Redesigning a minibinder against hypoxanthine phosphoribosyltransferase

The target is hypoxanthine phosphoribosyltransferase from Bacillota: MIMQHRGEVLFDRNEIQAMVKKLGAVLTEEYRDKNLMVISLLKGAFVFTADLIREIKLPLVVEFMITSSYVDKSTKSTGFVNILQDVNRDITSFDILIVDDIIDSGYTMKHVYDVLSSRGPRSIKTCTLLDKPIRRQTPFECDYIGTSVDDHFIVGYGLNLGDYYRNEDHIFIYKE

The starting minibinder is: GPGMKEVSADDLRSLDDFSDMFQRKAKKGKATQEDFEILMELYRQPGQEEYYEEKRREALEAMQ

Backbone model:
């Protein structure tokens, strides 16, 4: 067996389903008397979002955003985030839940949170399946998380290496 | 600040994580040709040929 090729399975399909069901149940209660709009951050969150919203047993609106970051010639993120695809409608009547697959540096989530907050929604909160706090570079804290993970390169269930692995039904540590 | 290369949030995460892994393997003499090729593909971006070649040179030096 070549564990290096596949790496360690961190969460199999059943474990992911259990985390998503738990998050969905929590969010169902948190938004019961609110006007929920889920704003999903593509591309990584698409699988998690599709599963999560079917576990939130409430009427809800789904919207999407796409962001980018800038890298200087020294190869490191500058912390600047750009919005390539925005939500093009009035959000002031909604209770917003920003959904992403993972929060690590926090730059993307903080920027999206700040931009959307400035538009005056009724409320705004954040949700990720995974939290990698060891990589955090901002004081931002996500409101709802599935679980925290150690400092490993992980792929699957929307998480990518380049163009690949997003369609895996499990999350695994990419083999060193 | 514009004037720098735009990278999706997903691609930046992949680049950061894979680059860290590559450097660790290179220090141990375990970085493979496949590792090198994957790293170079993550750096490959239209209009950034000088940046790409700089990173290619750095990766080759790390493997030596």
């Amino acid at each position: 067996m070549i564990m290096q090729h596949r790496g360690e399975v961190l969460f199999d399909r059943n474990e992911i389903q259990a985390m998503v069901k738990k998050l969905g149940a929590v969010l169902t209660e948190e938004y019961r008397d609110k006007n929920l709009m889920v704003i999903s951050l593509l591309k990584g969150a698409f699988v998690f979002t599709a599963d999560l919203i079917r576990e939130i047993k409430l009427p809800l609106v789904v919207e999407f955003m796409i962001t980018s970051s800038y890298v200087d010639k020294s190869t490191k993120s500058t912390g600047f985030v750009n919005i390539l695809q925005d939500v093009n409608r009035d959000i002031t009547s909604f209770d917003i839940l920003i959904v992403d697959d993972i929060i690590d540096s926090g730059y993307t989530m903080k920027h999206v949170y700040d931009v959307l907050s400035s538009r005056g929604p009724r409320s705004i909160k954040t949700c990720t399946l995974l939290d990698k706090p060891i990589r955090r570079q901002t004081p931002f804290e996500c409101d709802y998380i599935g679980t925290s993970v150690d400092d490993h390169f992980i792929v699957g269930y929307g998480l990518n290496l380049g163009d690949y692995y997003r369609n895996e039904d499990h999350i695994f540590i990419y083999k060193e | 600040g514009p004037g720098m290369k735009e990278v999706s949030a997903d691609d930046l995460r992949s680049l950061d994580d894979f680059s860290d892994m590559f450097q660790r393997k290179a220090k141990k003499g375990k970085a493979t040709q496949e590792d090198f090729e994957i790293l170079m593909e993550l750096y490959r971006q239209p209009g950034q040929e000088e940046y790409y070649e700089e990173k290619r040179r750095e990766a080759l030096e790390a493997m030596q």

The structures and effects described here are predictions from a model, plausible but untested by experiment.

The first candidate changes M to W at position 4, in the binder's opening loop. It is predicted to associate about as readily as the starting design, which remains the parent, the best design so far. M4 rests against target Y70, D72 and T78, while the tryptophan keeps only D72, suggesting that this loop contributes little.

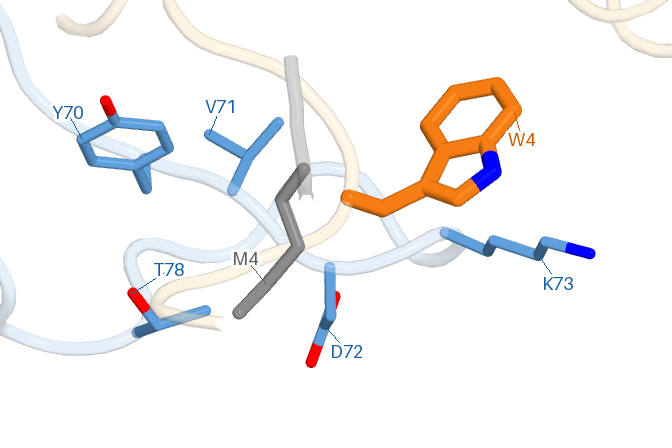
M to W at position 4 near target Y70, D72 and T78, with the old side chain gray, the new one orange and target residues blue. Each close-up shows one of several predicted models, with close polar atoms joined by dashes; some don't hold up in repeat predictions, and the text doesn't count them.

The next candidate combines D to S at position 10 with R to L at position 24, both in the first helix. It is a far weaker predicted binder than the parent, and the model cannot place it reliably. D10 forms a salt bridge with target R166 and a hydrogen bond to the G44 backbone, while R24 pairs with target E176. Both charges disappear, and either loss could be responsible.

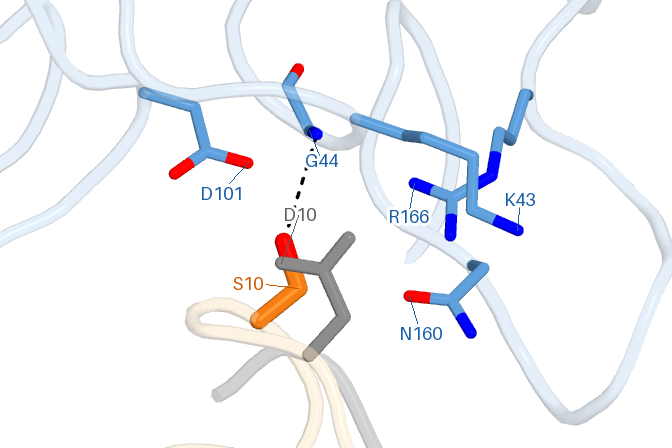
D to S at position 10, with target K43, G44, D101 and R166.

Consider M to N at position 4 with V to A at position 7, in the binder's strand. Predicted affinity is essentially unchanged, and the parent stays. N4 makes no lasting contact. A7 gives up valine's packing on target V71 but keeps the backbone hydrogen bond to target S69, which needs no particular side chain.

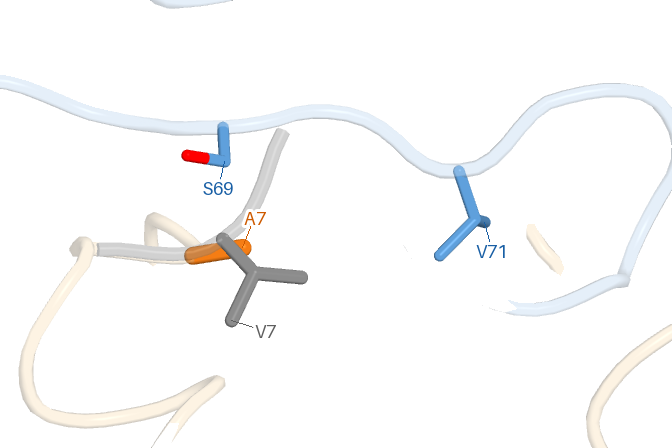
V to A at position 7, with target S69 and V71.

Another candidate pairs S to I at position 8, in the strand, with K to T at position 55, in the third helix. In terms of predicted binding, it is neither a gain nor a loss. Position 8 only grazes target T67 and S68 either way, and T55 loses a faint contact with target K73 and S74. Binder D16 gains a salt bridge to target K76, without evident benefit, and the parent is kept.

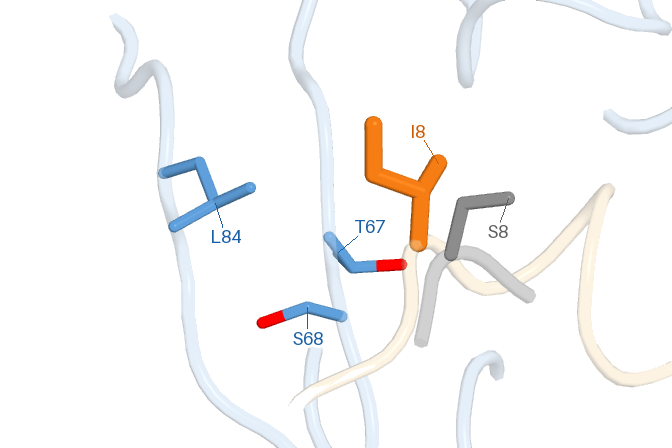
S to I at position 8, with target T67, S68 and L84.

With S to Q at position 14, in the first helix, predicted binding rises. Serine hydrogen-bonds to the target's N160 backbone and touches L161. Glutamine instead packs against target F153 and bonds to the G162 backbone, so its length and polar tip probably both help. Binder R24 also gains a salt bridge with target D151. This candidate becomes the parent.

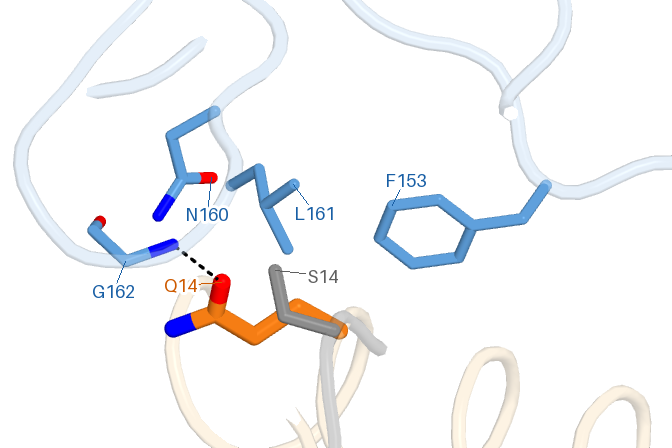
S to Q at position 14, with target F153, N160, L161 and G162.

If the binder is given R to S at neighboring position 13, it is predicted to bind worse. In the current parent, R13 forms salt bridges with target D100, D101 and D104 and lies against I102. Serine manages only a hydrogen bond to D104. This acidic cluster appears to favor a long, positive side chain, and the arginine stays.

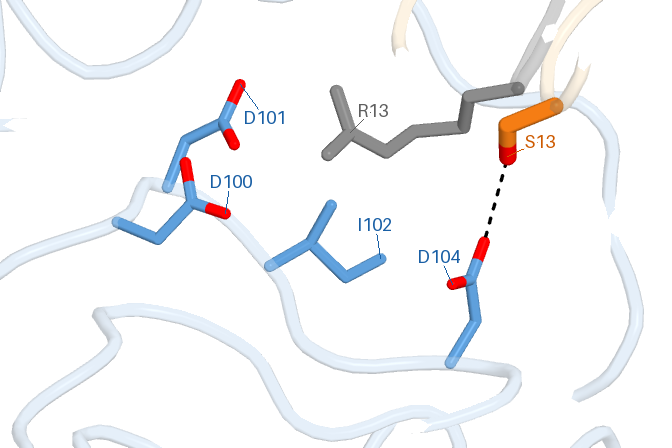
R to S at position 13, with target D100, D101, I102 and D104.

A candidate with D to Y at position 17 and K to D at position 25, both in the first helix, is predicted to associate far less readily than the parent. No dependable complex emerges. D17 bridges target K132 and R135, which a neutral tyrosine cannot do. K25 bonds to the target's K175 backbone and lies against E176, where an aspartate could be repelled. The two effects cannot be separated.

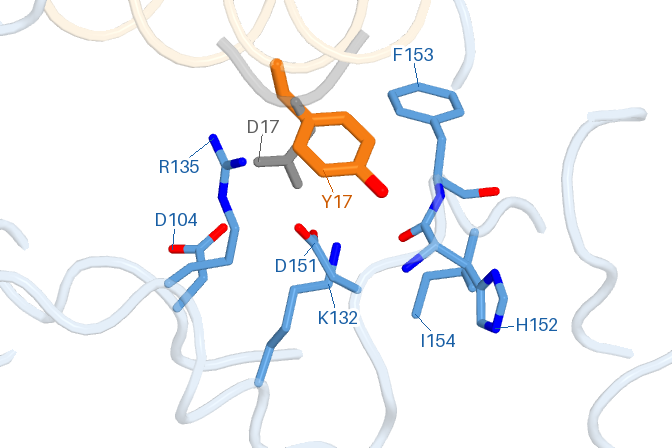
D to Y at position 17, with the variant laid onto the earlier design's pose near target K132, R135 and F153.

S to I at position 8 returns, this time alone, and gives a weaker predicted binder than the parent. The isoleucine merely brushes target S68, S69 and Y70, while binder K5 loses its backbone hydrogen bond to target V71 and binder E6 its bond to target S68. The replacement may disturb the strand pairing. Its earlier neutral result came with a different parent and a second replacement.

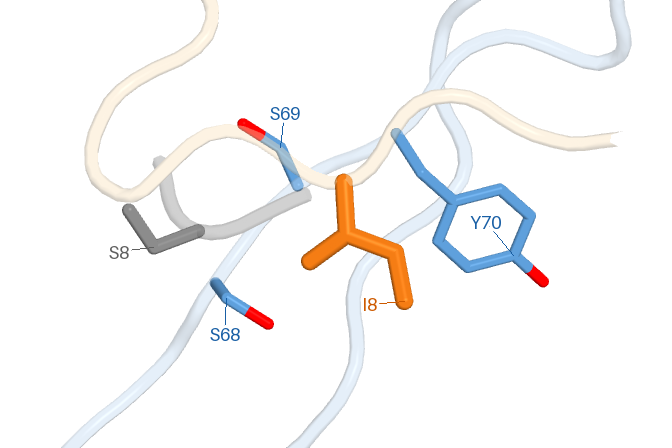
S to I at position 8, with the old binder laid onto the new pose near target S68, S69 and Y70.

Consider Q to N at position 14 with F to V at position 18, a helical turn away. Predicted affinity is greatly lowered, and the binder's placement becomes uncertain. In the parent, Q14 and F18 both lean on target F153, and F18 also covers target L161 and Y174. Shortening both probably leaves this hydrophobic patch poorly filled.

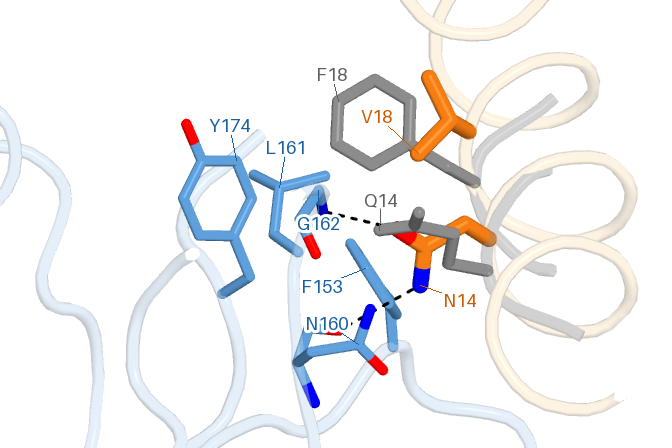
Q to N at position 14 and F to V at position 18, with target F153, L161, G162 and Y174.

K to R at position 25 is a step backward in predicted binding. Lysine bonds to the target's K175 backbone and packs against E176, whereas arginine only skims K175. A new salt bridge from binder D35 to target K175 does not compensate. Since the charge is conserved, the difference probably lies in shape.

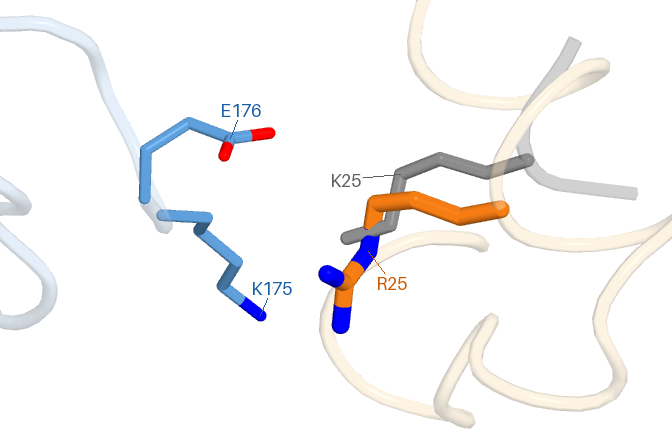
K to R at position 25, with target K175 and E176.

With Q to R at position 14 and F to M at position 18, predicted binding falls. R14 packs against target F153, L159 and N160 and trades the G162 hydrogen bond for bonds to I154 and N160. M18 retains target F153 and Y174 but loses L161. Losing the aromatic ring may outweigh the new bonds, though neither replacement is tested alone.

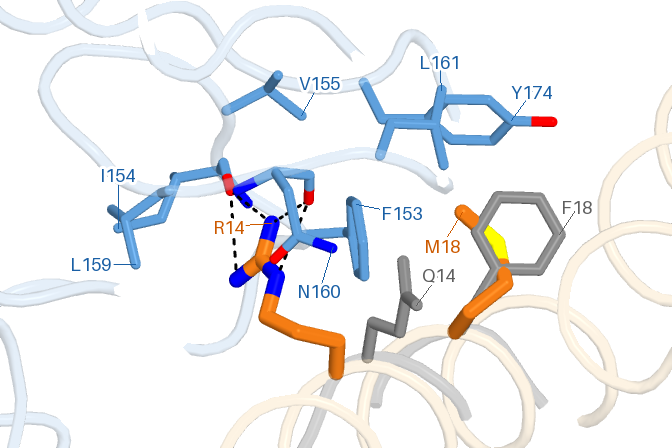
Q to R at position 14 and F to M at position 18, with target F153, I154, N160, L161 and Y174.

Given L to Q at position 12, in the first helix, and D to Q at position 35, in the second, the binder is expected to bind far worse. The model finds no convincing arrangement. In the parent, L12 touches target S77, and D35 both packs against and hydrogen-bonds to target Y174. This candidate alone cannot show which matters more.

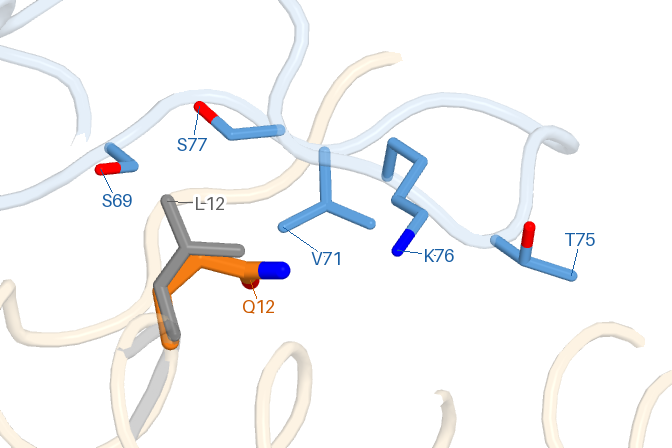
L to Q at position 12, with target S69, V71, T75 and S77.

The candidate with D to L at position 10 and K to Q at position 25 is predicted to associate less readily than the parent. Q25 keeps the bond to the target's K175 backbone but leaves E176. L10 loses aspartate's bonds to the target's K43 and G44 backbones and its R166 salt bridge. The binder shifts, and L10 pairs with target S69 through its backbone, suggesting that the aspartate helps fix the binder's position.

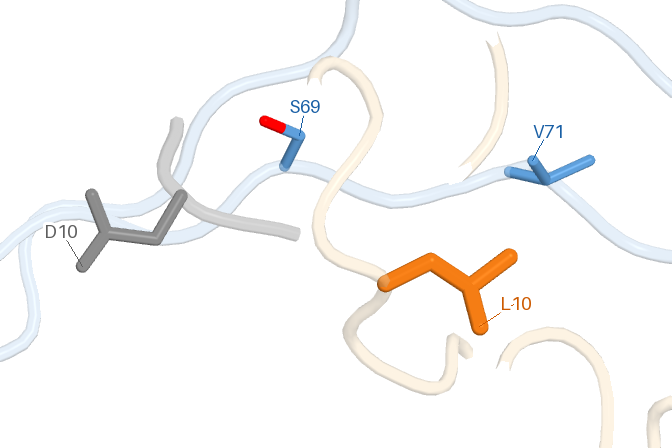
D to L at position 10, with the old binder laid onto the new pose near target S69 and V71.

L to Q at position 12, now with P to Y at position 46 in the second helix, gives a stronger predicted binder. Q12 packs against target S69 in place of S77, and Y46 lightly touches target N160 and G162, where proline made no lasting contact. Other contacts come and go, and none clearly explains the gain. Because Q12 is tolerated here, the position 35 replacement becomes the likelier cause of the earlier drop. Both replacements pass into the new parent.

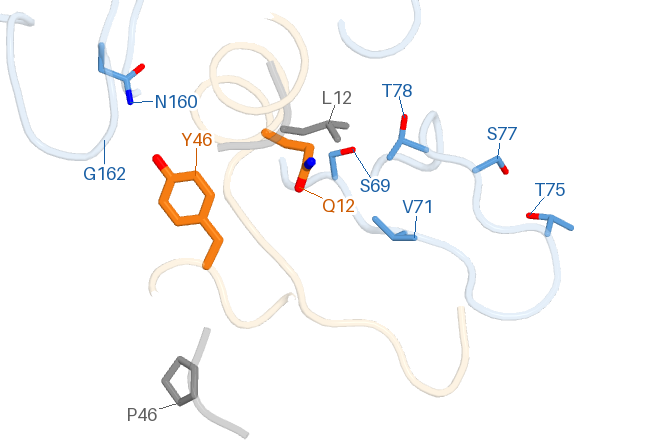
L to Q at position 12 and P to Y at position 46, with target S69, S77, N160 and G162.

Consider D to E at position 10 with E to M at position 37, in the second helix. Predicted affinity is sharply lowered. The binder shifts, and E10 keeps none of aspartate's contacts with target K43, G44 and R166. M37 only grazes target F153 and N160, where glutamate held no contact. Charge alone seems insufficient at position 10, although the methionine may share responsibility.

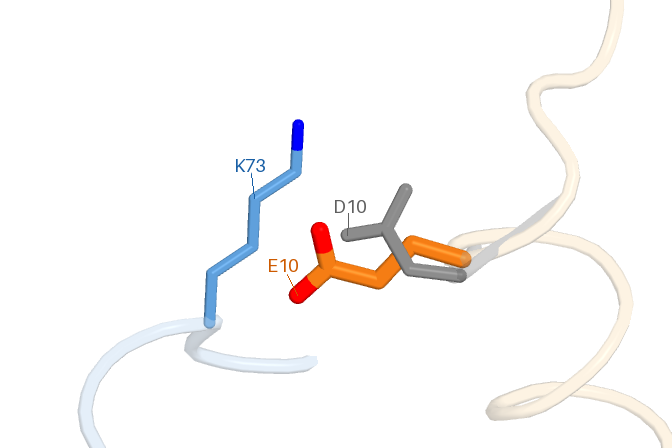
D to E at position 10, with the old binder laid onto the new pose near target K73.

Q to F at position 23, in the first helix, with Q to P at position 48, in the loop before the third, is a predicted improvement. Position 23 has no lasting target contact before or after. P48 packs against target V71 and D72, where glutamine only brushed V71, and binder K5 regains its backbone bond to target V71. Proline may steady the loop, but its effect is not isolated. Both replacements are kept.

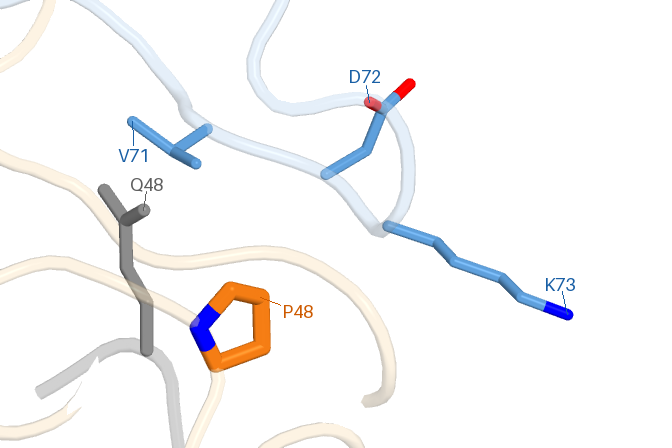
Q to P at position 48, with target V71, D72 and K73.

This candidate is the best overall and is predicted to bind far better than the starting design, with a confidently modelled interface. It carries Q12, Q14, F23, Y46 and P48.

Its sequence is: GPGMKEVSADDQRQLDDFSDMFFRKAKKGKATQEDFEILMELYRQYGPEEYYEEKRREALEAMQ

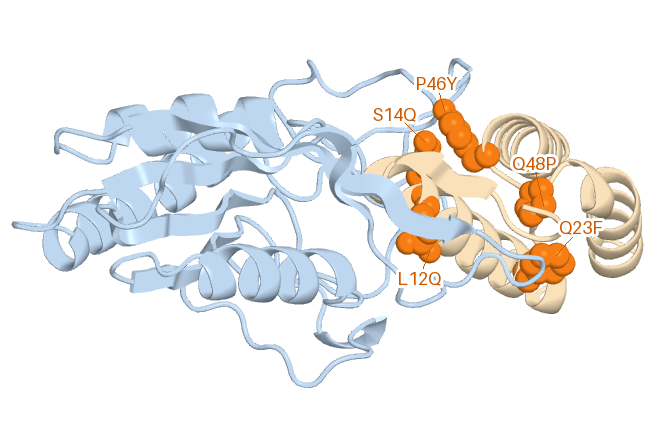
The final complex, with the target pale blue, the binder pale orange and the side chains that differ from the start as orange spheres.

Against this target, the predictions favor a first helix with well-fitted charges. Binder position 10 suits a short aspartate facing target K43, G44 and R166, and position 17 an acid facing K132 and R135. Position 13 suits arginine near target I102 and D104, although its salt bridges vary between models, and position 25 suits lysine beside K175 and E176. The target's F153, L161 and Y174 patch appears to want glutamine at binder position 14, phenylalanine at 18 and aspartate at 35. Only the preferences at 13, 14 and 25 are backed by single replacements.

The target's T67 to V71 strand is held largely through backbone hydrogen bonds, with binder P48 packing alongside, and positions 4 and 7 seem tolerant. The predictions argue against isoleucine at position 8, against removing the charged anchors or shrinking the side chains over F153, and against assuming that a residue of the same charge will fit the same site.